Engineer: A tryptophan sits in a loop of this target, between a glycine and a glutamate. What is predicted for a nanobody that reaches it? The target is a bacterial protein of the nuclear transport factor 2 family, possibly just one domain of it.

The target sequence is: MRPTVETLIKQAYTAFNNRDIDAVLMLMTPDVHWPNGWEGGYVEGHDDVRAYWTRQWKELDPYVQPISIHQREDEKIVVNVRQQVKDKHGKPLFNGMVKHIYTIESGLIKSMEIEY

The starting nanobody is: EVQLQASGGGLVQAGGSLRLSCAASGRTLLISSIAWFRQAPGKEREFVTAIFLRRGRTSYTDSVKGRFTISRDNAKNTVYLEMNSLKPEDTAVYYCATRPPGFGPNPNNPSMMDYWGQGTQVTVSS

Modelled complex:
């Protein structure tokens, strides 16, 4: 795995956890394909990702910690993630491990899938 | 912290209809989606359908598409499964289950479910 790809992925989690939408979107292709686990389905492109996270953060306070990062034989990036979700009062809703599977295109995040 | 009550099962002739209910109580912010699974004798539990509570997105297994309809009444914290054109192969115990926020968009994996209701028997005679 190239060091620039690992840095890209870590920066995406840091920006998300800081609620810096613009910083996360700068790391994504304009036509990014992103999972909507809270409402179902997927969102497409920067405007839809922004709208989805804005809705999500009104009710939820998620925190995503990358535990390990490795590149699969098909060149996709597998991240084992500790995901903690709280309500707006700090009360826990979810704490568990998930896998985030990234496709990188031209040095940017093209897509992500969530596996278990 | 969430309780689920499944009801509405029964005995029906092939071609008939039933309506199942899954009433949720407790801390419903813990729920992103509610799914129905079914288990026939001697078989593993299988996904039937689900609905995401926030925006109403649905998912169905292929064998029930066009015959089953899942819906929600958020005021009552209740999900309904309308089952039409029932077949003997639909005979099973039906379970509703909840999925917490934080997982991916595919609602069909039983290992992702955190609360399960008691089953309700559906029997379809030929």
């Amino acid at each position: 795995m190239r060091p620039t790809v690992e840095t890209l992925i870590k920066q995406a989690y840091t920006a998300f956890n800081n609620r810096d939408i613009d910083a996360v979107l700068m790391l994504m292709t304009p036509d990014v394909h992103w999972p909507n686990g809270w409402e179902g389905g997927y969102v497409e492109g920067h405007d839809d990702v922004r709208a989805y996270w804005t809705r999500q953060w009104k009710e939820l306070d998620p925190y995503v910690q990358p535990i390990s990062i490795h590149q699969r034989e098909d060149e996709k990036i597998v991240v084992n993630v500790r995901q903690q979700v709280k309500d707006k009062h700090g009360k826990p809703l979810f704490n568990g491990m998930v896998k985030h599977i990234y496709t990188i295109e031209s040095g940017l995040i093209k897509s992500m899938e969530i596996e278990y | 912290e969430v309780q689920l009550q499944a009801s509405g099962g029964g005995l029906v002739q092939a071609g008939g209809s039933l309506r199942l209910s899954c009433a949720a109580s407790g801390r419903t912010l813990l729920i992103s989606s509610i799914a129905w699974f079914r288990q026939a004798p001697g078989k593993e539990r299988e996904f039937v359908t689900a609905i995401f509570l926030r925006r109403g997105r649905t998912s169905y297994t292929d064998s029930v598409k066009g015959r089953f309809t899942i819906s929600r009444d958020n005021a009552k914290n209740t999900v309904y499964l309308e089952m039409n054109s029932l077949k003997p192969e639909d005979t099973a115990v039906y379970y509703c289950a909840t999925r917490p926020p934080g997982f991916g968009p595919n609602p069909n994996n039983p290992s992702m479910m955190d609360y399960w209701g008691q089953g309700t028997q559906v029997t379809v005679s030929s």

Analyst: All structures and outcomes here are computed, and none is measured in an experiment. Numbering runs sequentially along each chain, with no antibody scheme. That tryptophan is the target's W38, and the binder's CDR2 lies along its loop. CDR1 reaches the target's D87, K91 and L93, while CDR3 meets F94, Y116 and the strand around Y42. Each variant is compared with the reference, the best design so far, which begins as the starting nanobody.

Engineer: What does R54→F do in the binder's CDR2?

Analyst: It is predicted to weaken binding sharply. R54 rests against the target's W38 and forms a salt bridge with the helix residue E59. Phenylalanine cannot pair with that carboxylate, which may be the problem, but the variant has no reliable placement to inspect.

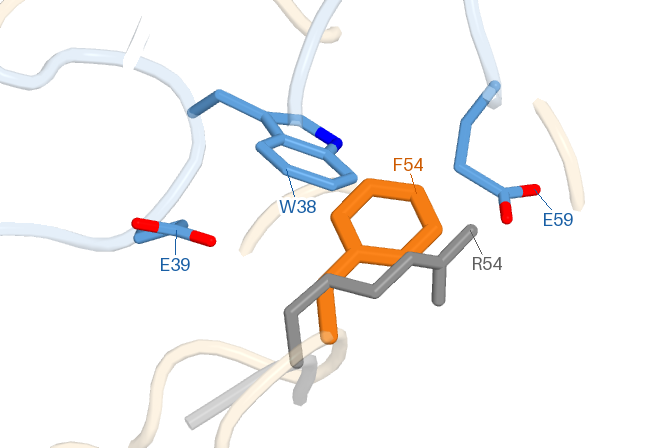
The R54→F swap near target W38, E39 and E59, with the old side chain gray, the new one orange and target residues blue. Here and below, any dashes link polar atoms that lie close in one sampled model; the description keeps to bonds found in a majority of the models.

Engineer: And P105→T, in CDR3?

Analyst: The modelled interface deteriorates badly. The binder's P105 nestles against the target's P35, G40, G41 and Y42, and with threonine no dependable pose emerges. Proline restrains the backbone and offers a compact nonpolar ring, and either property could matter here.

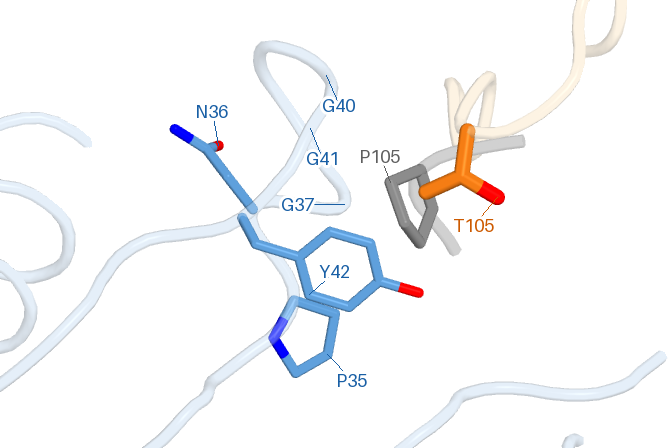
The P105→T swap beside target P35, G40, G41 and Y42.

Engineer: What about P105→D/N109→Q, both in CDR3?

Analyst: That variant is predicted to bind far worse, and its position on the target is uncertain. Aspartate puts a charge where proline met a largely nonpolar patch, while N109 only grazed the target's Y116. I suspect the lost proline, but the paired swaps cannot be separated.

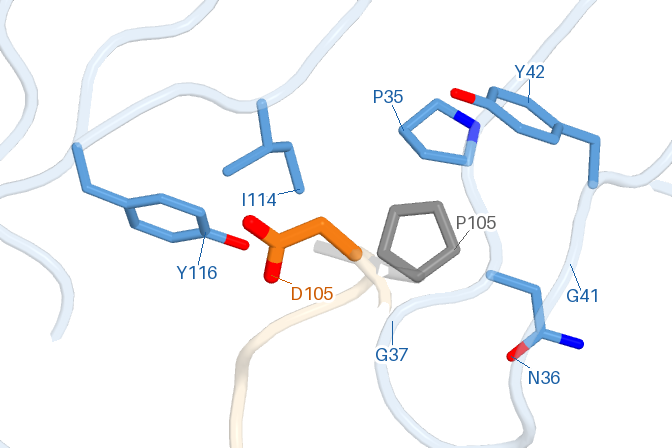
The P105→D swap, with the variant laid onto the earlier pose, near target P35, G41, Y42 and Y116.

Engineer: How does the binder fare with R55→Y in CDR2?

Analyst: Predicted binding is much weaker. The binder's R55 lies against the target's E39 and close to the target's own R55. Removing a clash of like charges sounds helpful, yet the tyrosine variant finds no convincing pose. The attraction to E39 may outweigh that repulsion.

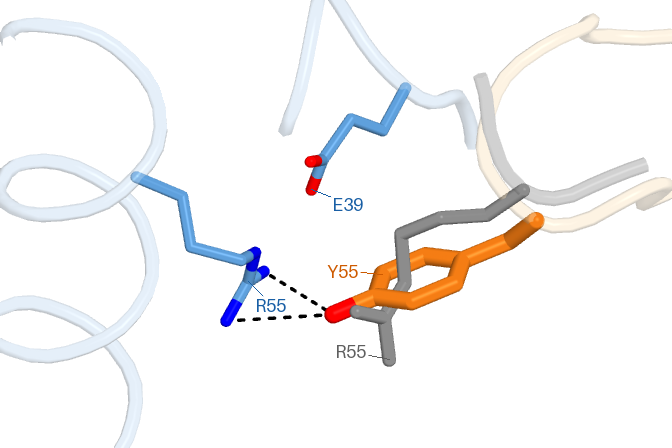
The binder's R55→Y swap near target E39 and R55.

Engineer: And R55→P at the same position?

Analyst: This too is predicted to weaken binding greatly, again without a trustworthy pose. Proline gives up the reach and charge that suit the target's E39, and may also distort the loop. The starting design remains the reference.

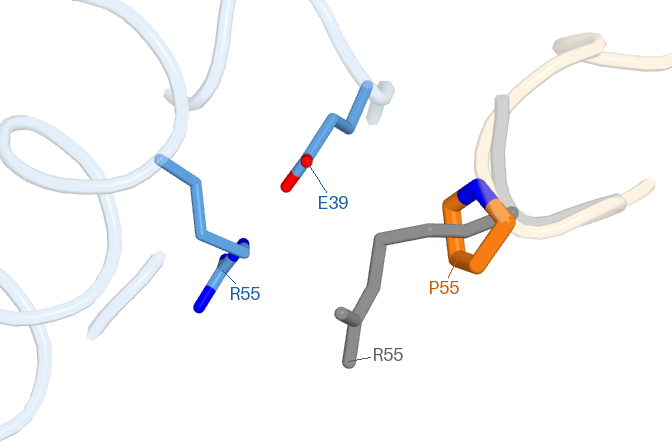
The binder's R55→P swap near target E39 and R55.

Engineer: What happens with G102→L in CDR3?

Analyst: The modelled interface improves, and this variant becomes the reference. Glycine merely brushed the target's Q83, V85, F94 and V98. Leucine settles among W38, Q56, L60, P62 and V85, and its backbone hydrogen-bonds to Q83. It appears to fill a mostly hydrophobic pocket that glycine left empty. The binder's P105 also gains a backbone hydrogen bond with the target's G41, although its R99 loses one to G37.

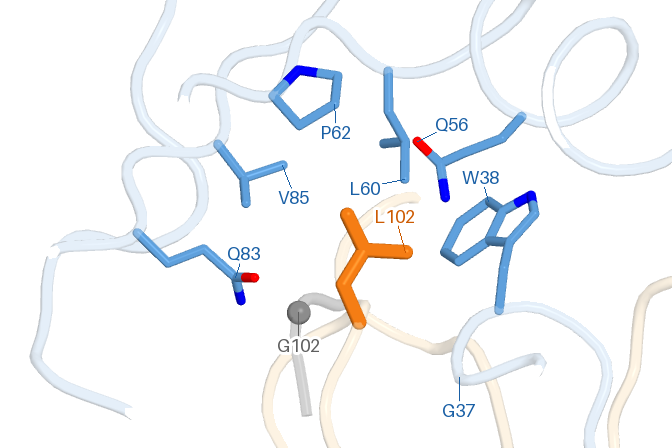
The G102→L swap among target W38, Q56, L60, P62, Q83 and V85.

Engineer: With that leucine in place, what does P105→V do?

Analyst: It is predicted to bind worse. Valine still touches the target's P35, G41 and Y42 and adds N36, but the backbone hydrogen bond to G41 disappears. Since every replacement for this proline fares poorly, I infer that the loop shape it imposes matters beyond its nonpolar surface.

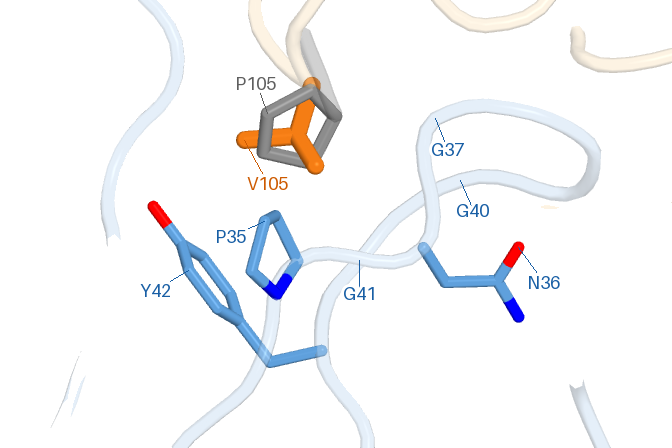
The P105→V swap beside target P35, N36, G41 and Y42.

Engineer: How about P100→W/L102→Y in CDR3?

Analyst: The modelled interface deteriorates severely. P100 rested on the target's F94, whereas tryptophan hardly reaches L93. Tyrosine at 102 lies outside the leucine's pocket, against Y116, and the binder's R27 loses its salt bridge with D87. The added bulk seems to force a different pose, though neither swap can be blamed alone.

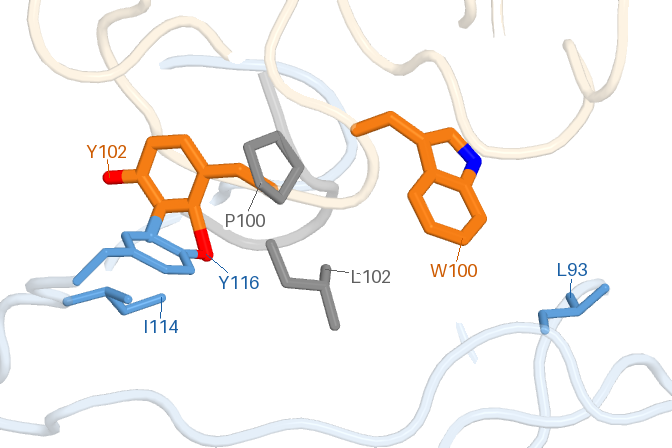
The P100→W/L102→Y swaps, with the old binder laid onto the new pose, near target L93, I114 and Y116.

Engineer: What comes of R57→F/F103→L, in CDR2 and CDR3?

Analyst: The pair is predicted to strengthen binding, so both swaps enter the reference. Each keeps its partners: position 57 lies on the target's G40 and G41, and position 103 on F94 and Y116. Nearby, the binder's L30 picks up W38 and D87, and P101 picks up L60, while L29 loses contacts. A flat ring may suit the exposed glycine backbone, or leucine may let CDR3 settle differently, but neither swap is isolated.

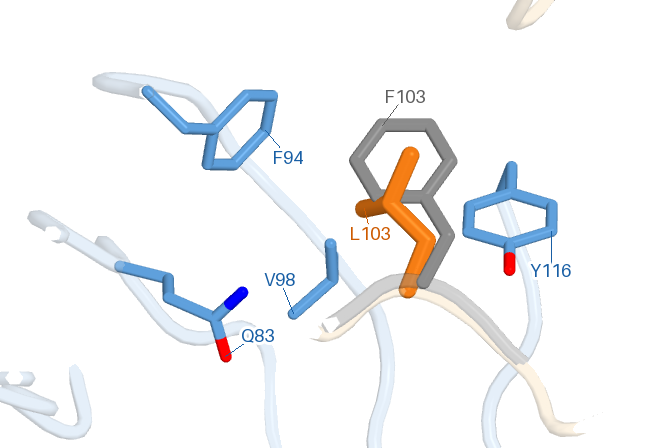
The F103→L swap near target Q83, F94, V98 and Y116.

Engineer: And F52→W in CDR2?

Analyst: Binding is predicted to weaken. F52 spans the target's W38, E39 and G40, and tryptophan keeps E39 and G40 but loses W38. The backbone hydrogen bond from the binder's G104 to Y116 goes too. The larger ring probably fits this loop less closely.

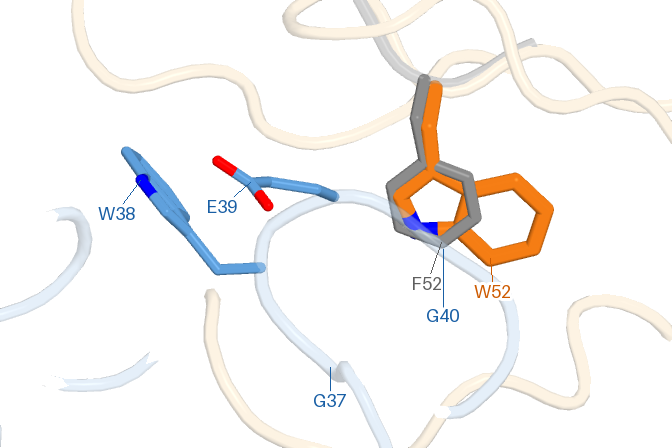
The F52→W swap against target G37, W38, E39 and G40.

Engineer: What does R54→L do in that same CDR?

Analyst: The variant is predicted to bind worse. Leucine still meets the target's W38 and also touches E39, but the salt bridge to E59 is gone. Neither leucine nor phenylalanine matches arginine here, which suggests that a nonpolar contact cannot substitute for the charge pair.

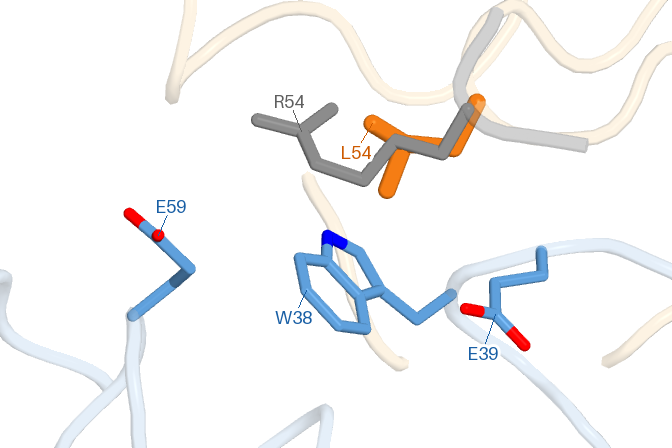
The R54→L swap near target W38, E39 and E59.

Engineer: How does M112→R, late in CDR3, turn out?

Analyst: It is predicted to bind better and is carried into the reference. Methionine and arginine both lie against the target's Y116. A guanidinium group can interact favorably with an aromatic ring, and it may also suit the nearby chain terminus, but the local contacts do not establish a reason. Farther off, the binder's R27 gains hydrogen bonds to the backbone of K91 and P92, while L30 lets go of W38 and D87.

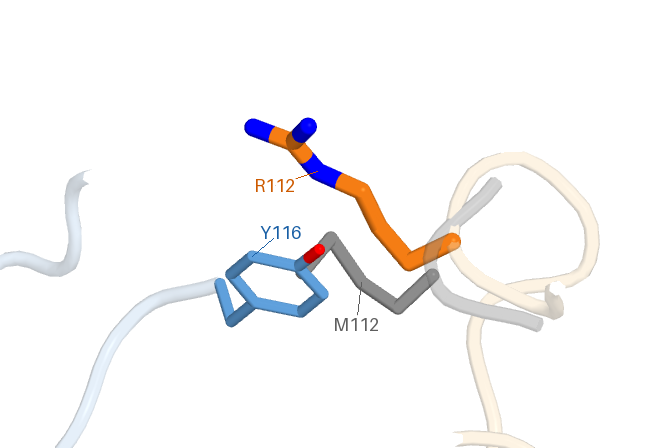
The M112→R swap beside target Y116.

Engineer: What about F52→T in CDR2?

Analyst: Here the modelled interface deteriorates greatly. Threonine hydrogen-bonds to the backbone of the target's E39 and still touches G40, but it does not reach W38. The binder's S32 loses W38 as well. With both a smaller and a larger residue losing that contact, phenylalanine looks well sized for the spot.

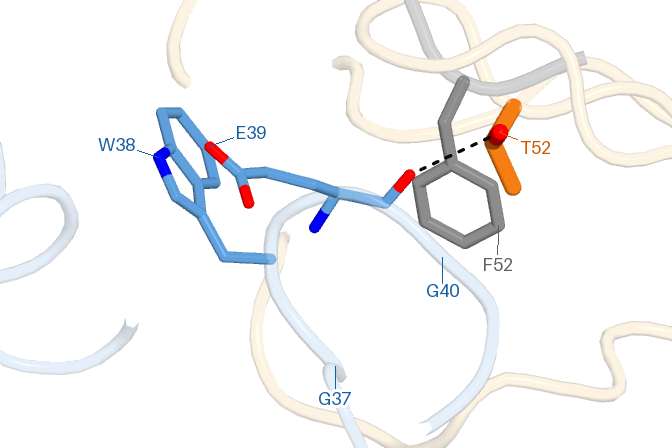
The F52→T swap against target G37, W38, E39 and G40.

Engineer: And N109→S in CDR3?

Analyst: That swap is predicted to weaken binding. Asparagine only skims the target's Y116, and serine makes no lasting contact. So faint an interaction hardly explains the result. N109 may help shape CDR3, since the binder's L102 also slips away from the target's G37.

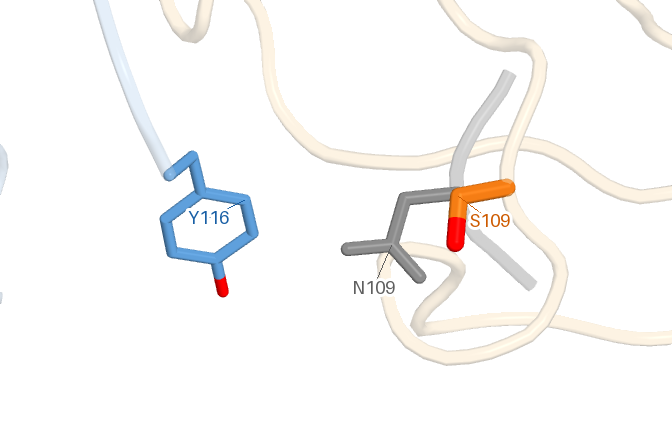
The N109→S swap near target Y116.

Engineer: What does R112→W do, also in CDR3?

Analyst: Predicted binding is worse. Tryptophan keeps the contact with the target's Y116, hydrogen-bonds to its backbone and adds E115. However, the binder's L102 loses its backbone hydrogen bond with G37, and P101 leaves L60. The local gain may come at the cost of pulling CDR3 out of its best position.

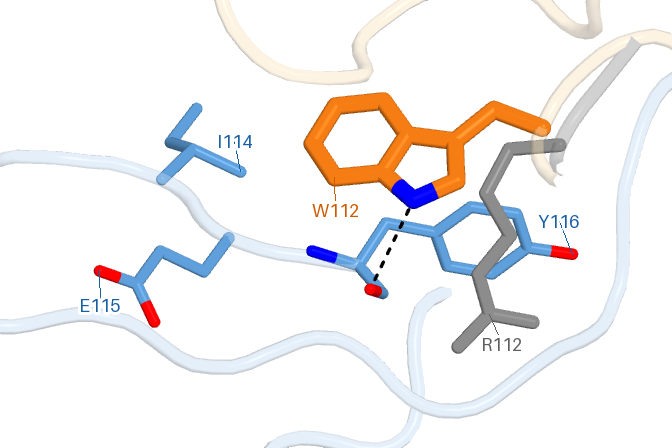
The R112→W swap near target I114, E115 and Y116.

Engineer: How does the CDR3 swap L103→I compare?

Analyst: The modelled interface deteriorates. Both isomers touch the target's F94 and Y116, but with isoleucine the binder's P101 loses L60, L102 loses its packing against G37, and P105 loses its hydrogen bond with G41. Branching next to the backbone plausibly disturbs the surrounding loop.

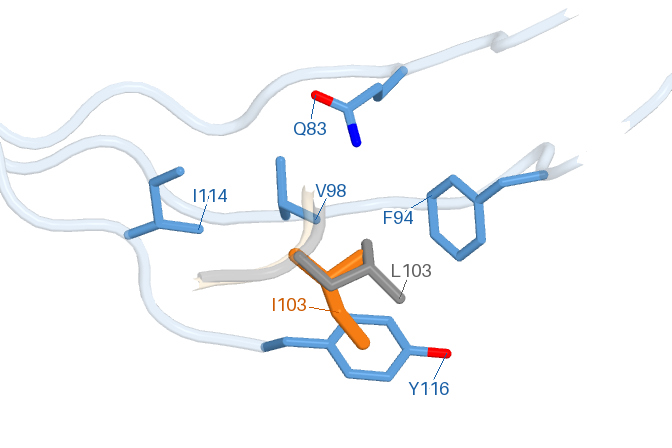
The L103→I swap near target F94, V98 and Y116.

Engineer: And L102→T, right beside it?

Analyst: It is predicted to bind worse. Threonine keeps the backbone hydrogen bonds to the target's G37 and Q83, still touches W38, and adds a side-chain hydrogen bond to Q83. Yet it falls short of Q56, L60, P62 and V85. Filling the pocket appears to be worth more than the extra polar contact.

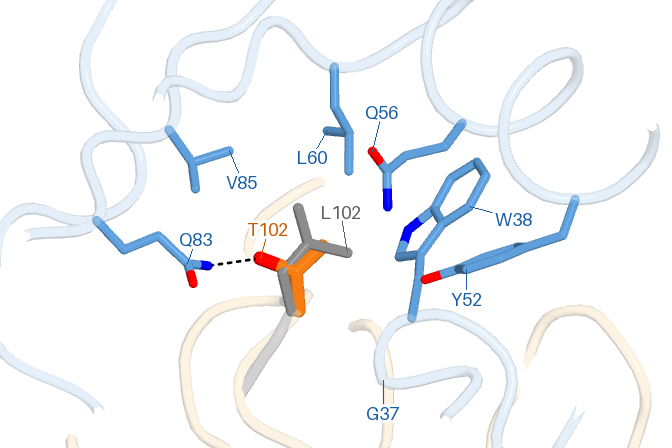
The L102→T swap among target G37, W38, Q56, L60, Q83 and V85.

Engineer: Which design comes out best overall?

Analyst: The reference carrying R57→F/G102→L/F103→L/M112→R. It is predicted to bind far better than the start, and its interface is modelled with confidence.

Its sequence is: EVQLQASGGGLVQAGGSLRLSCAASGRTLLISSIAWFRQAPGKEREFVTAIFLRRGFTSYTDSVKGRFTISRDNAKNTVYLEMNSLKPEDTAVYYCATRPPLLGPNPNNPSRMDYWGQGTQVTVSS

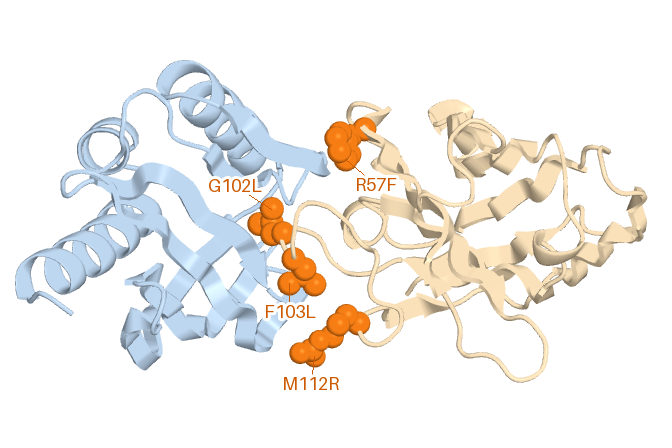
The final complex, with the target pale blue, the binder pale orange and the side chains that differ from the start as orange spheres.

Engineer: So what does this target want from a binder?

Analyst: The predictions favor a medium-sized hydrophobic side chain at binder position 102, filling the pocket formed by the target's W38, L60, P62 and V85. Around it, they favor proline at 105 against P35, G41 and Y42, leucine over isoleucine at 103 against F94 and Y116, asparagine at 109, and arginine at 112 beside Y116.

In CDR2, they favor phenylalanine at 52 across the W38 loop, with arginines at 54 and 55 forming salt bridges to the target's E59 and E39. Phenylalanine at 57 is supported only together with leucine at 103. In CDR1, R27 pairs with the target's D87 and L29 meets a broad patch including W38 and L93, though neither is varied.

The changes to avoid are removing those CDR2 charges, resizing F52, replacing P105, shrinking L102, and crowding CDR3 with large aromatics. Several swaps that add a hydrogen bond are still predicted to bind worse, so a new contact should be weighed against the packing lost around it.